Mutations in an antibody Fv modelled against a DUF2382 domain-containing protein

The target was a DUF2382 domain-containing protein from Halobacteriales. Its site was largely helical, with adjoining loops and strand residues, and mixed acidic side chains with arginines and histidines.

Target sequence: MSVESSDPTEISTVVVTAEDLTSALETNRTSGQHAVLRITPPFSGRMRARLHVELDEEYEQEPEPIHVEPRTLVADSLPPYPRPAETEDELRADPDREYTVERHHEYHASVVERWRQRVPDAVKSTATIETAAGPTDIEVSVLGRNTS

Starting Fv: VH: DVQLQESGPSLVKPSQTLSLTCSVTGDSITSNYWSWIRKFPGNRLEYMGYVDDEGDPLYNPSLKSRISITRDTSKNQYYLDLNSVTTEDTATYYCANLGKGYWGQGTLVTVSA VL: DIVLTQSPATLSVTPGNSVSLSCRASQSVQNRLHWYQQKSHESPRLLIKYVSIRESGIPSRFRGRGRGTRFRLSINSVETEDFGMYFCQQSYSVAYTFGGGTKLEIK

Predicted structure:
């Protein structure tokens, strides 16, 4: 029996899609805004966290949604989202290839795609999320790499 | 409030370089990615490229080596240079921060002999 | 390039009626599909990110959904301020692309 409540300590499992998690990590790197995985009340034992971009204004209602930083859900060994300078340097260091705009774009896109494929495999099985009731330990469940 | 404003010539002759400035107020150009987009007659939008928070660009390959996006952090401005223009480069040019959804007002550039 | 094909090119509607705009991608863009509105003499305005997430201040009558390579923007009970151009945009490939647009006009 699920108990819907305002008590975030009821949460034991947080469900996230690979696509939402990956998009949140990318947005935080590329946009200057804070993307989070948002859990919306009422709370129960198994909660979906969905991609959300934080607004300037605070919530005015209780209980407030929980904002989970996407990096807390992944292992520290996951490298940050690739930078153009890194992929340009890698391309220019390759003696078998001449640098061009077209080749840099193609290479960068391939590095981004490989990074995206690593994200689901880097998800922790457990994490601690911050709530209004204090830190809460939860299990993390990741839904598919290609779901839409 | 973040504001982006394009400036530059409205008329450029074929084979010349199109040069535009984006002036940004209310946010630092070193804090995220900044883009150039253009809208052709007939409402087709084309993404041209970005400069990242460290000043390094990535370009749309369709523009080949004709494009350069640079910045000046002391003026909080970033720039578009498009070389060897033709009449097919006639468009309204926008600077934008796509992540935050901010766009300049756009500036029409006509390429004509 | 990932080609985004929008249909119809023009949609005439009486205010109060509902409409649905289509965007088809030439390959999967996962959830990296966004919708913009552009009115005459204005800059594009971001409506919806990541298929279904409305931007702050966007009315709930705007709804996005999508499956695989197919995406739709629905506008329930169109209001007079809704007329203008609508573009989809993908951010899956770094060379982002836009659809050709759908013009929403008063019938």
């Amino acid at each position: 029996m699920s108990v819907e409540s305002s008590d975030p300590t009821e949460i034991s499992t947080v469900v996230v899609t690979a696509e939402d998690l990956t998009s949140a990590l990318e947005t935080n790197r590329t946009s200057g805004q804070h993307a989070v995985l948002r859990i919306t009340p009422p709370f129960s034992g198994r909660m979906r966290a969905r991609l959300h971009v934080e607004l300037d204004e605070e919530y005015e209602q209780e209980p407030e949604p929980i904002h989970v930083e996407p990096r807390t859900l992944v292992a520290d060994s996951l490298p940050p989202y690739p930078r153009p300078a890194e992929t340009e340097d890698e391309l220019r260091a390759d003696p078998d290839r001449e640098y061009t705009v077209e080749r840099h774009h193609e290479y960068h896109a391939s590095v981004v795609e490989r990074w995206r494929q690593r994200v689901p495999d880097a998800v922790k099985s457990t994490a601690t999320i911050e709530t209004a009731a204090g830190p809460t330990d939860i299990e993390v469940s990741v839904l598919g790499r290609n779901t839409s | 409030d973040v504001q982006l404003q394009e400036s530059g010539p409205s008329l450029v002759k074929p084979s010349q370089t199109l040069s535009l400035t984006c002036s940004v107020t209310g946010d630092s150009i070193t804090s995220n990615y900044w883009s150039w987009i253009r809208k052709f007659p007939g409402n087709r939008l084309e993404y041209m490229g970005y400069v990242d928070d460290e000043g390094d660009p990535l370009y749309n390959p369709s523009l080949k080596s004709r494009i350069s996006i640079t910045r000046d952090t002391s003026k909080n401005q970033y720039y578009l240079d498009l070389n060897s223009v033709t009449t097919e480069d006639t468009a309204t040019y926008y600077c934008a921060n796509l992540g935050k959804g901010y766009w300049g007002q756009g500036t029409l550039v006509t390429v004509s002999a | 390039d990932i080609v985004l094909t929008q249909s119809p090119a023009t949609l005439s509607v009486t205010p109060g009626n509902s409409v649905s705009l289509s965007c088809r991608a030439s390959q999967s863009v996962q959830n990296r599909l966004h919708w913009y509105q552009q009115k005459s003499h204005e800059s594009p305005r971001l409506l919806i990110k990541y298929v279904s997430i409305r931007e702050s201040g966007i009315p709930s009558r705007f709804r996005g959904r999508g499956r695989g390579t197919r995406f739709r923007l629905s506008i329930n009970s169109v209001e007079t301020e809704d007329f203008g151009m609508y573009f989809c945009q993908q951010s899956y490939s770094v060379a982002y692309t836009f659809g050709g647009g759908t013009k929403l006009e008063i019938k």

All structures and binding outcomes were computed, and none was measured experimentally. Numbering is sequential along each chain shown. Binder residues are marked heavy or light, and unmarked residues belong to the target. Each step mutated the working design, the best one up to that point.

The first step made heavy L58S/K100S, and predicted affinity decreased sharply. Heavy L58, in CDR-H2, had rested against the helical histidines H104, H105 and H108, whereas the smaller serine reached only P84. In CDR-H3, heavy K100 had lain against G32 and Q33, but its replacement only grazed Q33. Lost packing at either position could explain the decline.

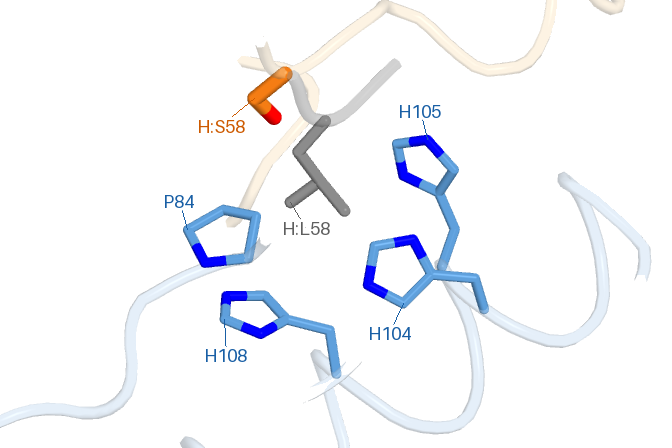
Heavy L58S is shown with target P84, H104, H105 and H108, the old side chain in gray, the new in orange and target residues in blue. Dashes in these pictures mark polar contacts in a single prediction; only those that persist from model to model count as bonds in the text.

Heavy S31A/light Y50R was predicted to bind far more weakly than the working design. Heavy S31 in CDR-H1 had only brushed G32, while light Y50 in CDR-L2 had packed against S23 and L51 and hydrogen-bonded to T27. The variant could not be placed reliably, so loss of the tyrosine was only a plausible cause.

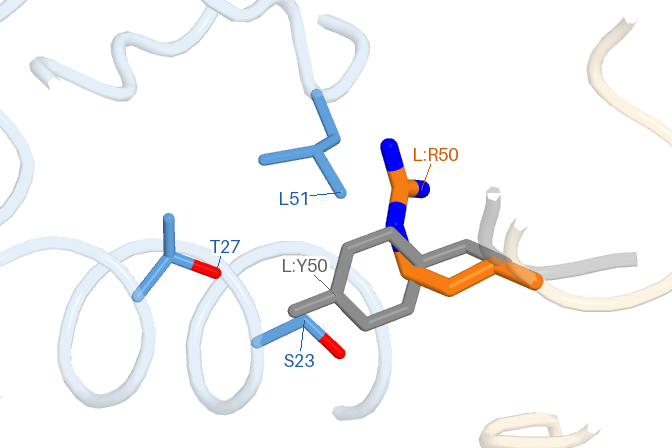
Light Y50R is shown with target S23, T27 and L51.

For heavy D52S/light Y92E, the computed outcome was worse. Heavy S52 gave up the aspartate's contact with P84. In CDR-L3, light E92 kept a backbone hydrogen bond to R116 and added a salt bridge, but replaced the tyrosine's hydrogen bond to E113 with a meeting of negative charges. That repulsion may have offset the new attraction.

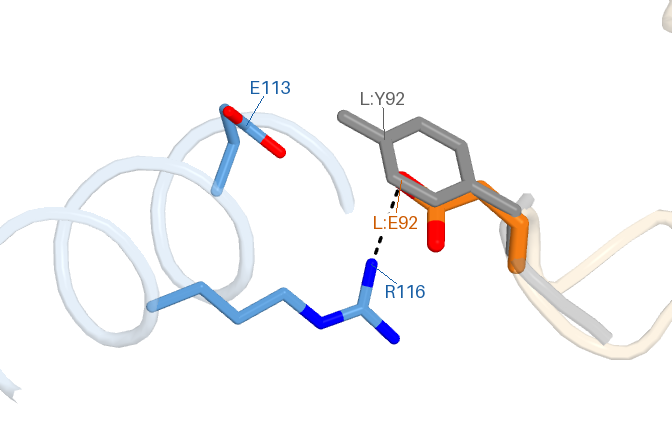
Light Y92E is shown with target E113 and R116.

As a result of heavy D53Y/P57V, much predicted affinity was lost. Heavy D53 had formed a salt bridge with R83, and the tyrosine instead hydrogen-bonded to the backbone of R29. Heavy position 57 remained marginal to P84 and H104, and light K49 lost its hydrogen bond to Q33. The missing charge pair was a likely contributor.

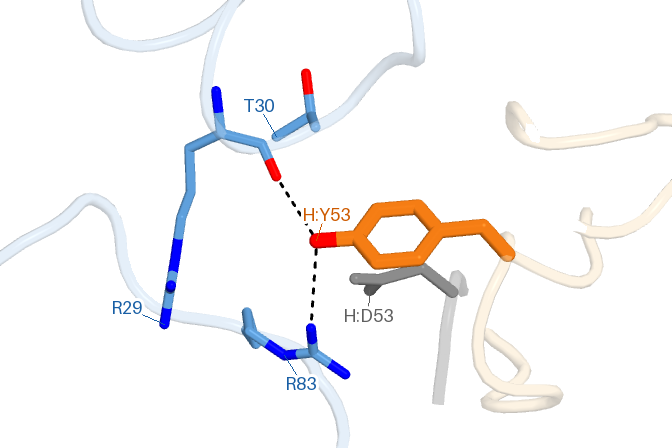
Heavy D53Y is shown with target R29, T30 and R83.

Adopting heavy D53Y/Y59Q would have given a far poorer predicted binder than the working design. The mutations removed both the aspartate paired with R83 and the ring resting on V101. No dependable arrangement of the complex emerged, leaving the new contacts unknown.

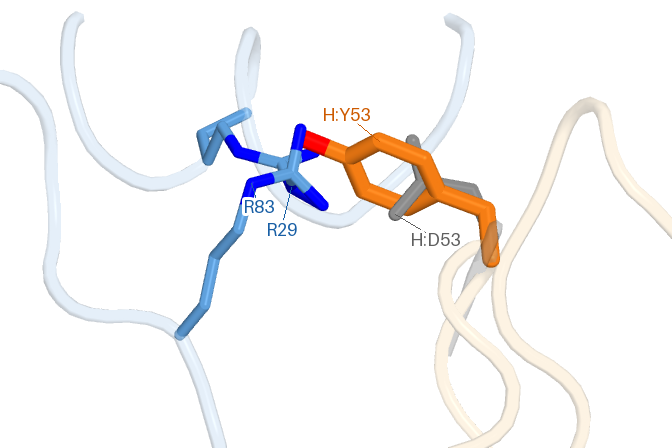
Heavy D53Y is shown with target R29 and R83, with the variant laid onto the earlier design's pose.

With heavy L58W/G99D, modelled affinity fell steeply. Heavy W58 lay against P84 and no longer packed against the histidines, suggesting that bulk could not substitute for fit. Heavy D99 turned the glycine's faint contacts into packing with S31 and Q33 and hydrogen bonds to G32 and Q33. However, heavy N32 lost its contacts with that loop, and heavy E54 its packing against R83.

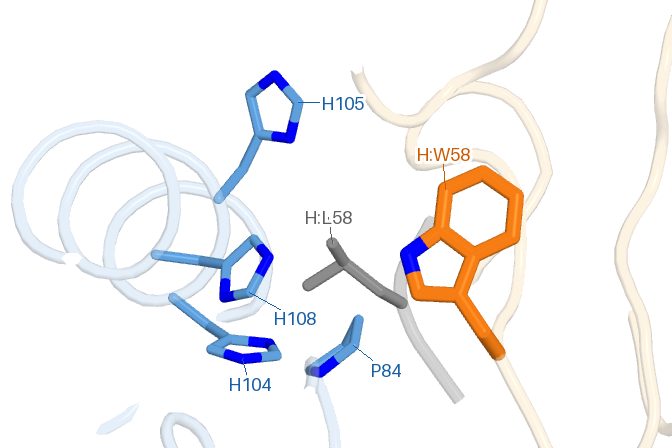
Heavy L58W is shown with target P84, H104, H105 and H108.

Against the working design, heavy Y33N/light Q30M was expected to bind much more weakly. Heavy Y33 had met T30 through packing and a hydrogen bond between backbones, and light Q30 in CDR-L1 had leaned on E19. Losing the aromatic ring may have mattered, but the variant's placement was too uncertain to tell.

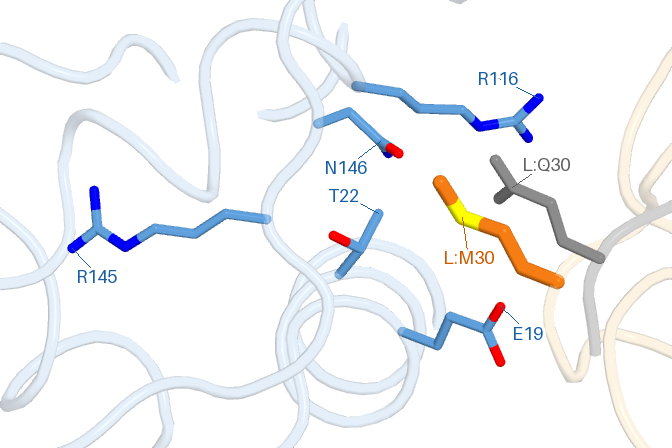
Light Q30M is shown with target E19, T22, R116, R145 and N146.

For heavy K100Y/light V51I, the computed outcome was better, and this variant became the working design. Heavy Y100 kept the lysine's packing against Q33, although both it and heavy N32 ceased to rest on G32. Light position 51 had no stable target contact before or after. The contacts did not explain the gain, and neither mutation was tested alone.

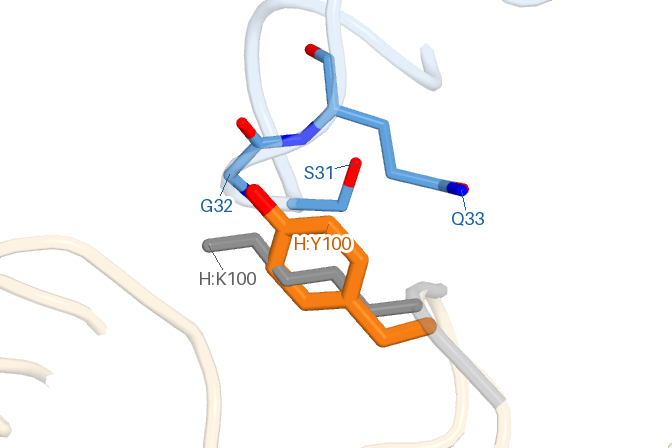
Heavy K100Y is shown with target S31, G32 and Q33.

Heavy L58I/Y100W brought a loss of predicted affinity. The isoleucine retained P84, H104 and H108 but lost H105, perhaps because it branches closer to the backbone than leucine. The tryptophan gave up the tyrosine's contact with Q33 and found no lasting substitute.

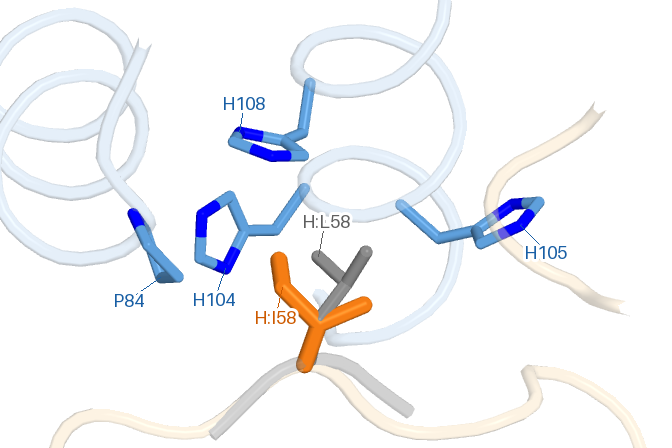
Heavy L58I is shown with target P84, H104, H105 and H108.

Had heavy D53Y/light R32L been adopted, predicted binding would have been far weaker. Heavy Y53 packed against R83 and hydrogen-bonded to it, but could not preserve the salt bridge. Light R32 had paired with E26 despite lying near the positive R116, whereas leucine merely skimmed S23, E26 and R116. Neutral contacts appeared to be poor replacements for charge pairing.

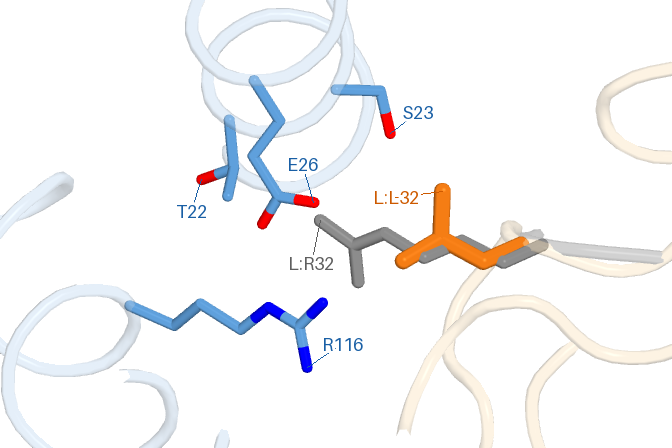
Light R32L is shown with target T22, S23, E26 and R116.

The light N31K/R32V variant's predicted affinity decreased greatly. Light K31 exchanged the asparagine's hydrogen bonds to D20 and S23 for packing and a salt bridge with D20, while approaching the like-charged R48. Light V32 only grazed S23. Loss of the E26 salt bridge, shared with the previous step, was a possible common cause.

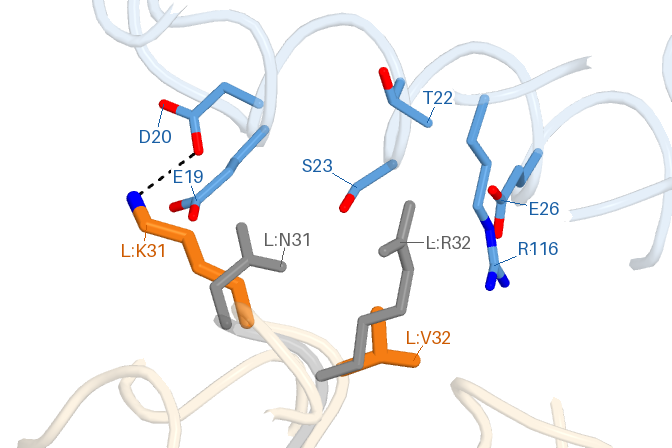
Light N31K/R32V is shown with target E19, D20, T22, S23, E26 and R116.

Heavy S31R/light A95K was predicted to bind more tightly than the working design, and was carried forward alongside heavy K100Y/light V51I. Heavy S31 had brushed the target's S31 and G32, and the arginine made no persistent contact. Light K95, like the alanine, only just reached H105. Added positive charge might suit the site's acidic residues at a distance, but direct contacts did not account for the improvement.

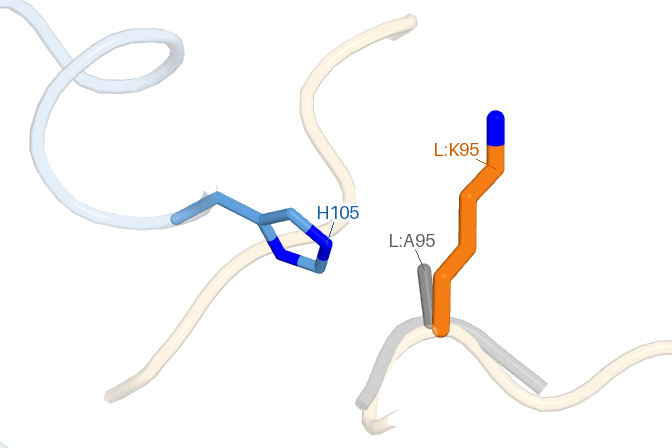
Light A95K is shown with target H105.

For heavy L58F/Y100W, the modelled result was worse. Phenylalanine kept the leucine's contacts with P84 and the histidines, while heavy W100 only grazed G32, against which the tyrosine now rested. Heavy G99 gained a backbone hydrogen bond to Q33, but heavy D53 lost the salt bridge it made with R29 in the working design. The tryptophan may have contributed, although it was never tested alone.

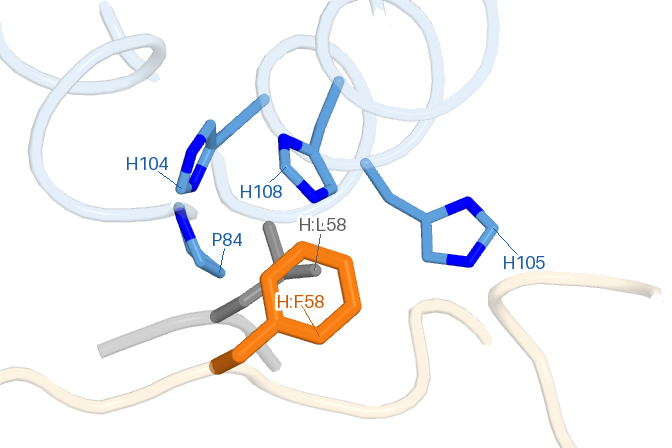
Heavy L58F is shown with target P84, H104, H105 and H108.

As a result of heavy Y59K/light Q30D, predicted affinity dropped markedly. Heavy K59 lost the tyrosine's packing against V101, and neighbouring heavy L58 lost H104. Light D30 left E19 to pair with R38 and lie against H52. The new salt bridge apparently could not make up for the lost packing.

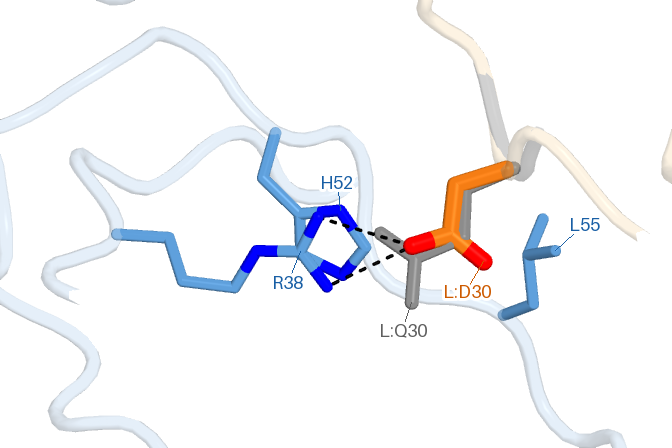
Light Q30D is shown with target R38, H52 and L55, with the old binder laid onto the new pose.

Adopting heavy Y33E/light Y92F would have given a much weaker predicted binder. Heavy Y33 had rested on T30, and light Y92 had made a backbone hydrogen bond to R116. The variant had no reliable placement, as with the earlier replacement of heavy Y33, which tentatively suggested a role for that ring.

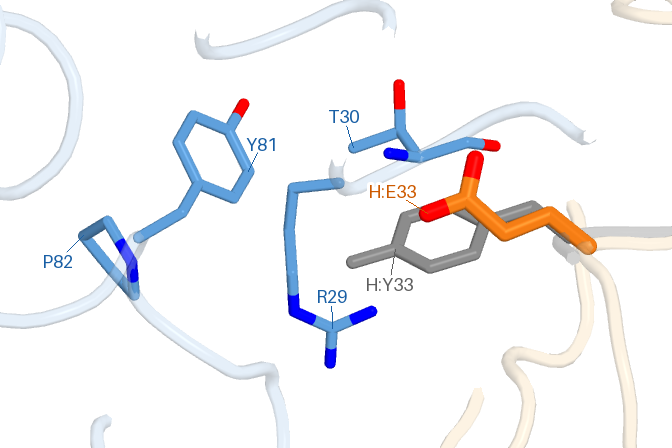
Heavy Y33E is shown with target R29, T30, Y81 and P82, with the variant laid onto the earlier design's pose.

The best design overall carried heavy S31R/K100Y and light V51I/A95K. It was predicted to bind far better than the starting Fv, and its interface was modelled with confidence.

Final Fv: VH: DVQLQESGPSLVKPSQTLSLTCSVTGDSITRNYWSWIRKFPGNRLEYMGYVDDEGDPLYNPSLKSRISITRDTSKNQYYLDLNSVTTEDTATYYCANLGYGYWGQGTLVTVSA VL: DIVLTQSPATLSVTPGNSVSLSCRASQSVQNRLHWYQQKSHESPRLLIKYISIRESGIPSRFRGRGRGTRFRLSINSVETEDFGMYFCQQSYSVKYTFGGGTKLEIK

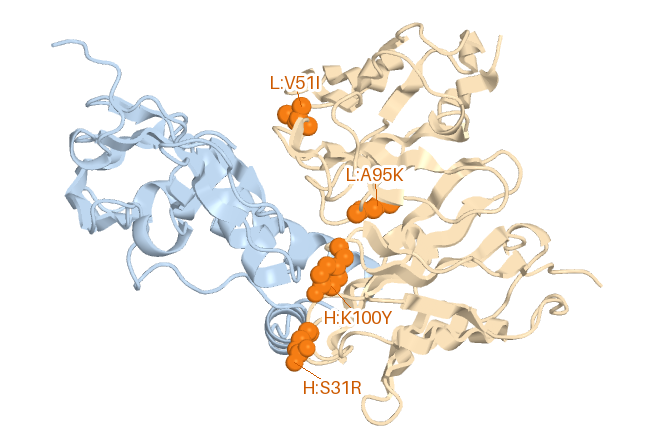
The final complex is shown with the target in pale blue, the binder in pale orange and side chains that differ from the start as orange spheres.

The predictions favored a binder that combined charge pairing with close packing. Acidic heavy D53 and E54 served R29 and R83, basic light R32 served E26, and neutral, polar light N31 hydrogen-bonded to D20 and S23. A medium-sized hydrophobic side chain, heavy L58, suited P84 and the histidines. Tyrosines were favored at heavy 33, 59 and 100, against T30, V101 and the G32 loop, and at light 50 and 92, beside T27 and R116.

The predictions disfavored neutralizing heavy D53 or light R32, reshaping heavy L58, replacing those tyrosines or placing an acid beside E113. Gains came with tyrosine at heavy 100 and changes where direct contact was slight or absent: isoleucine at light 51 and basic residues at heavy 31 and light 95. Because mutations were always paired, each single-position preference remained an inference.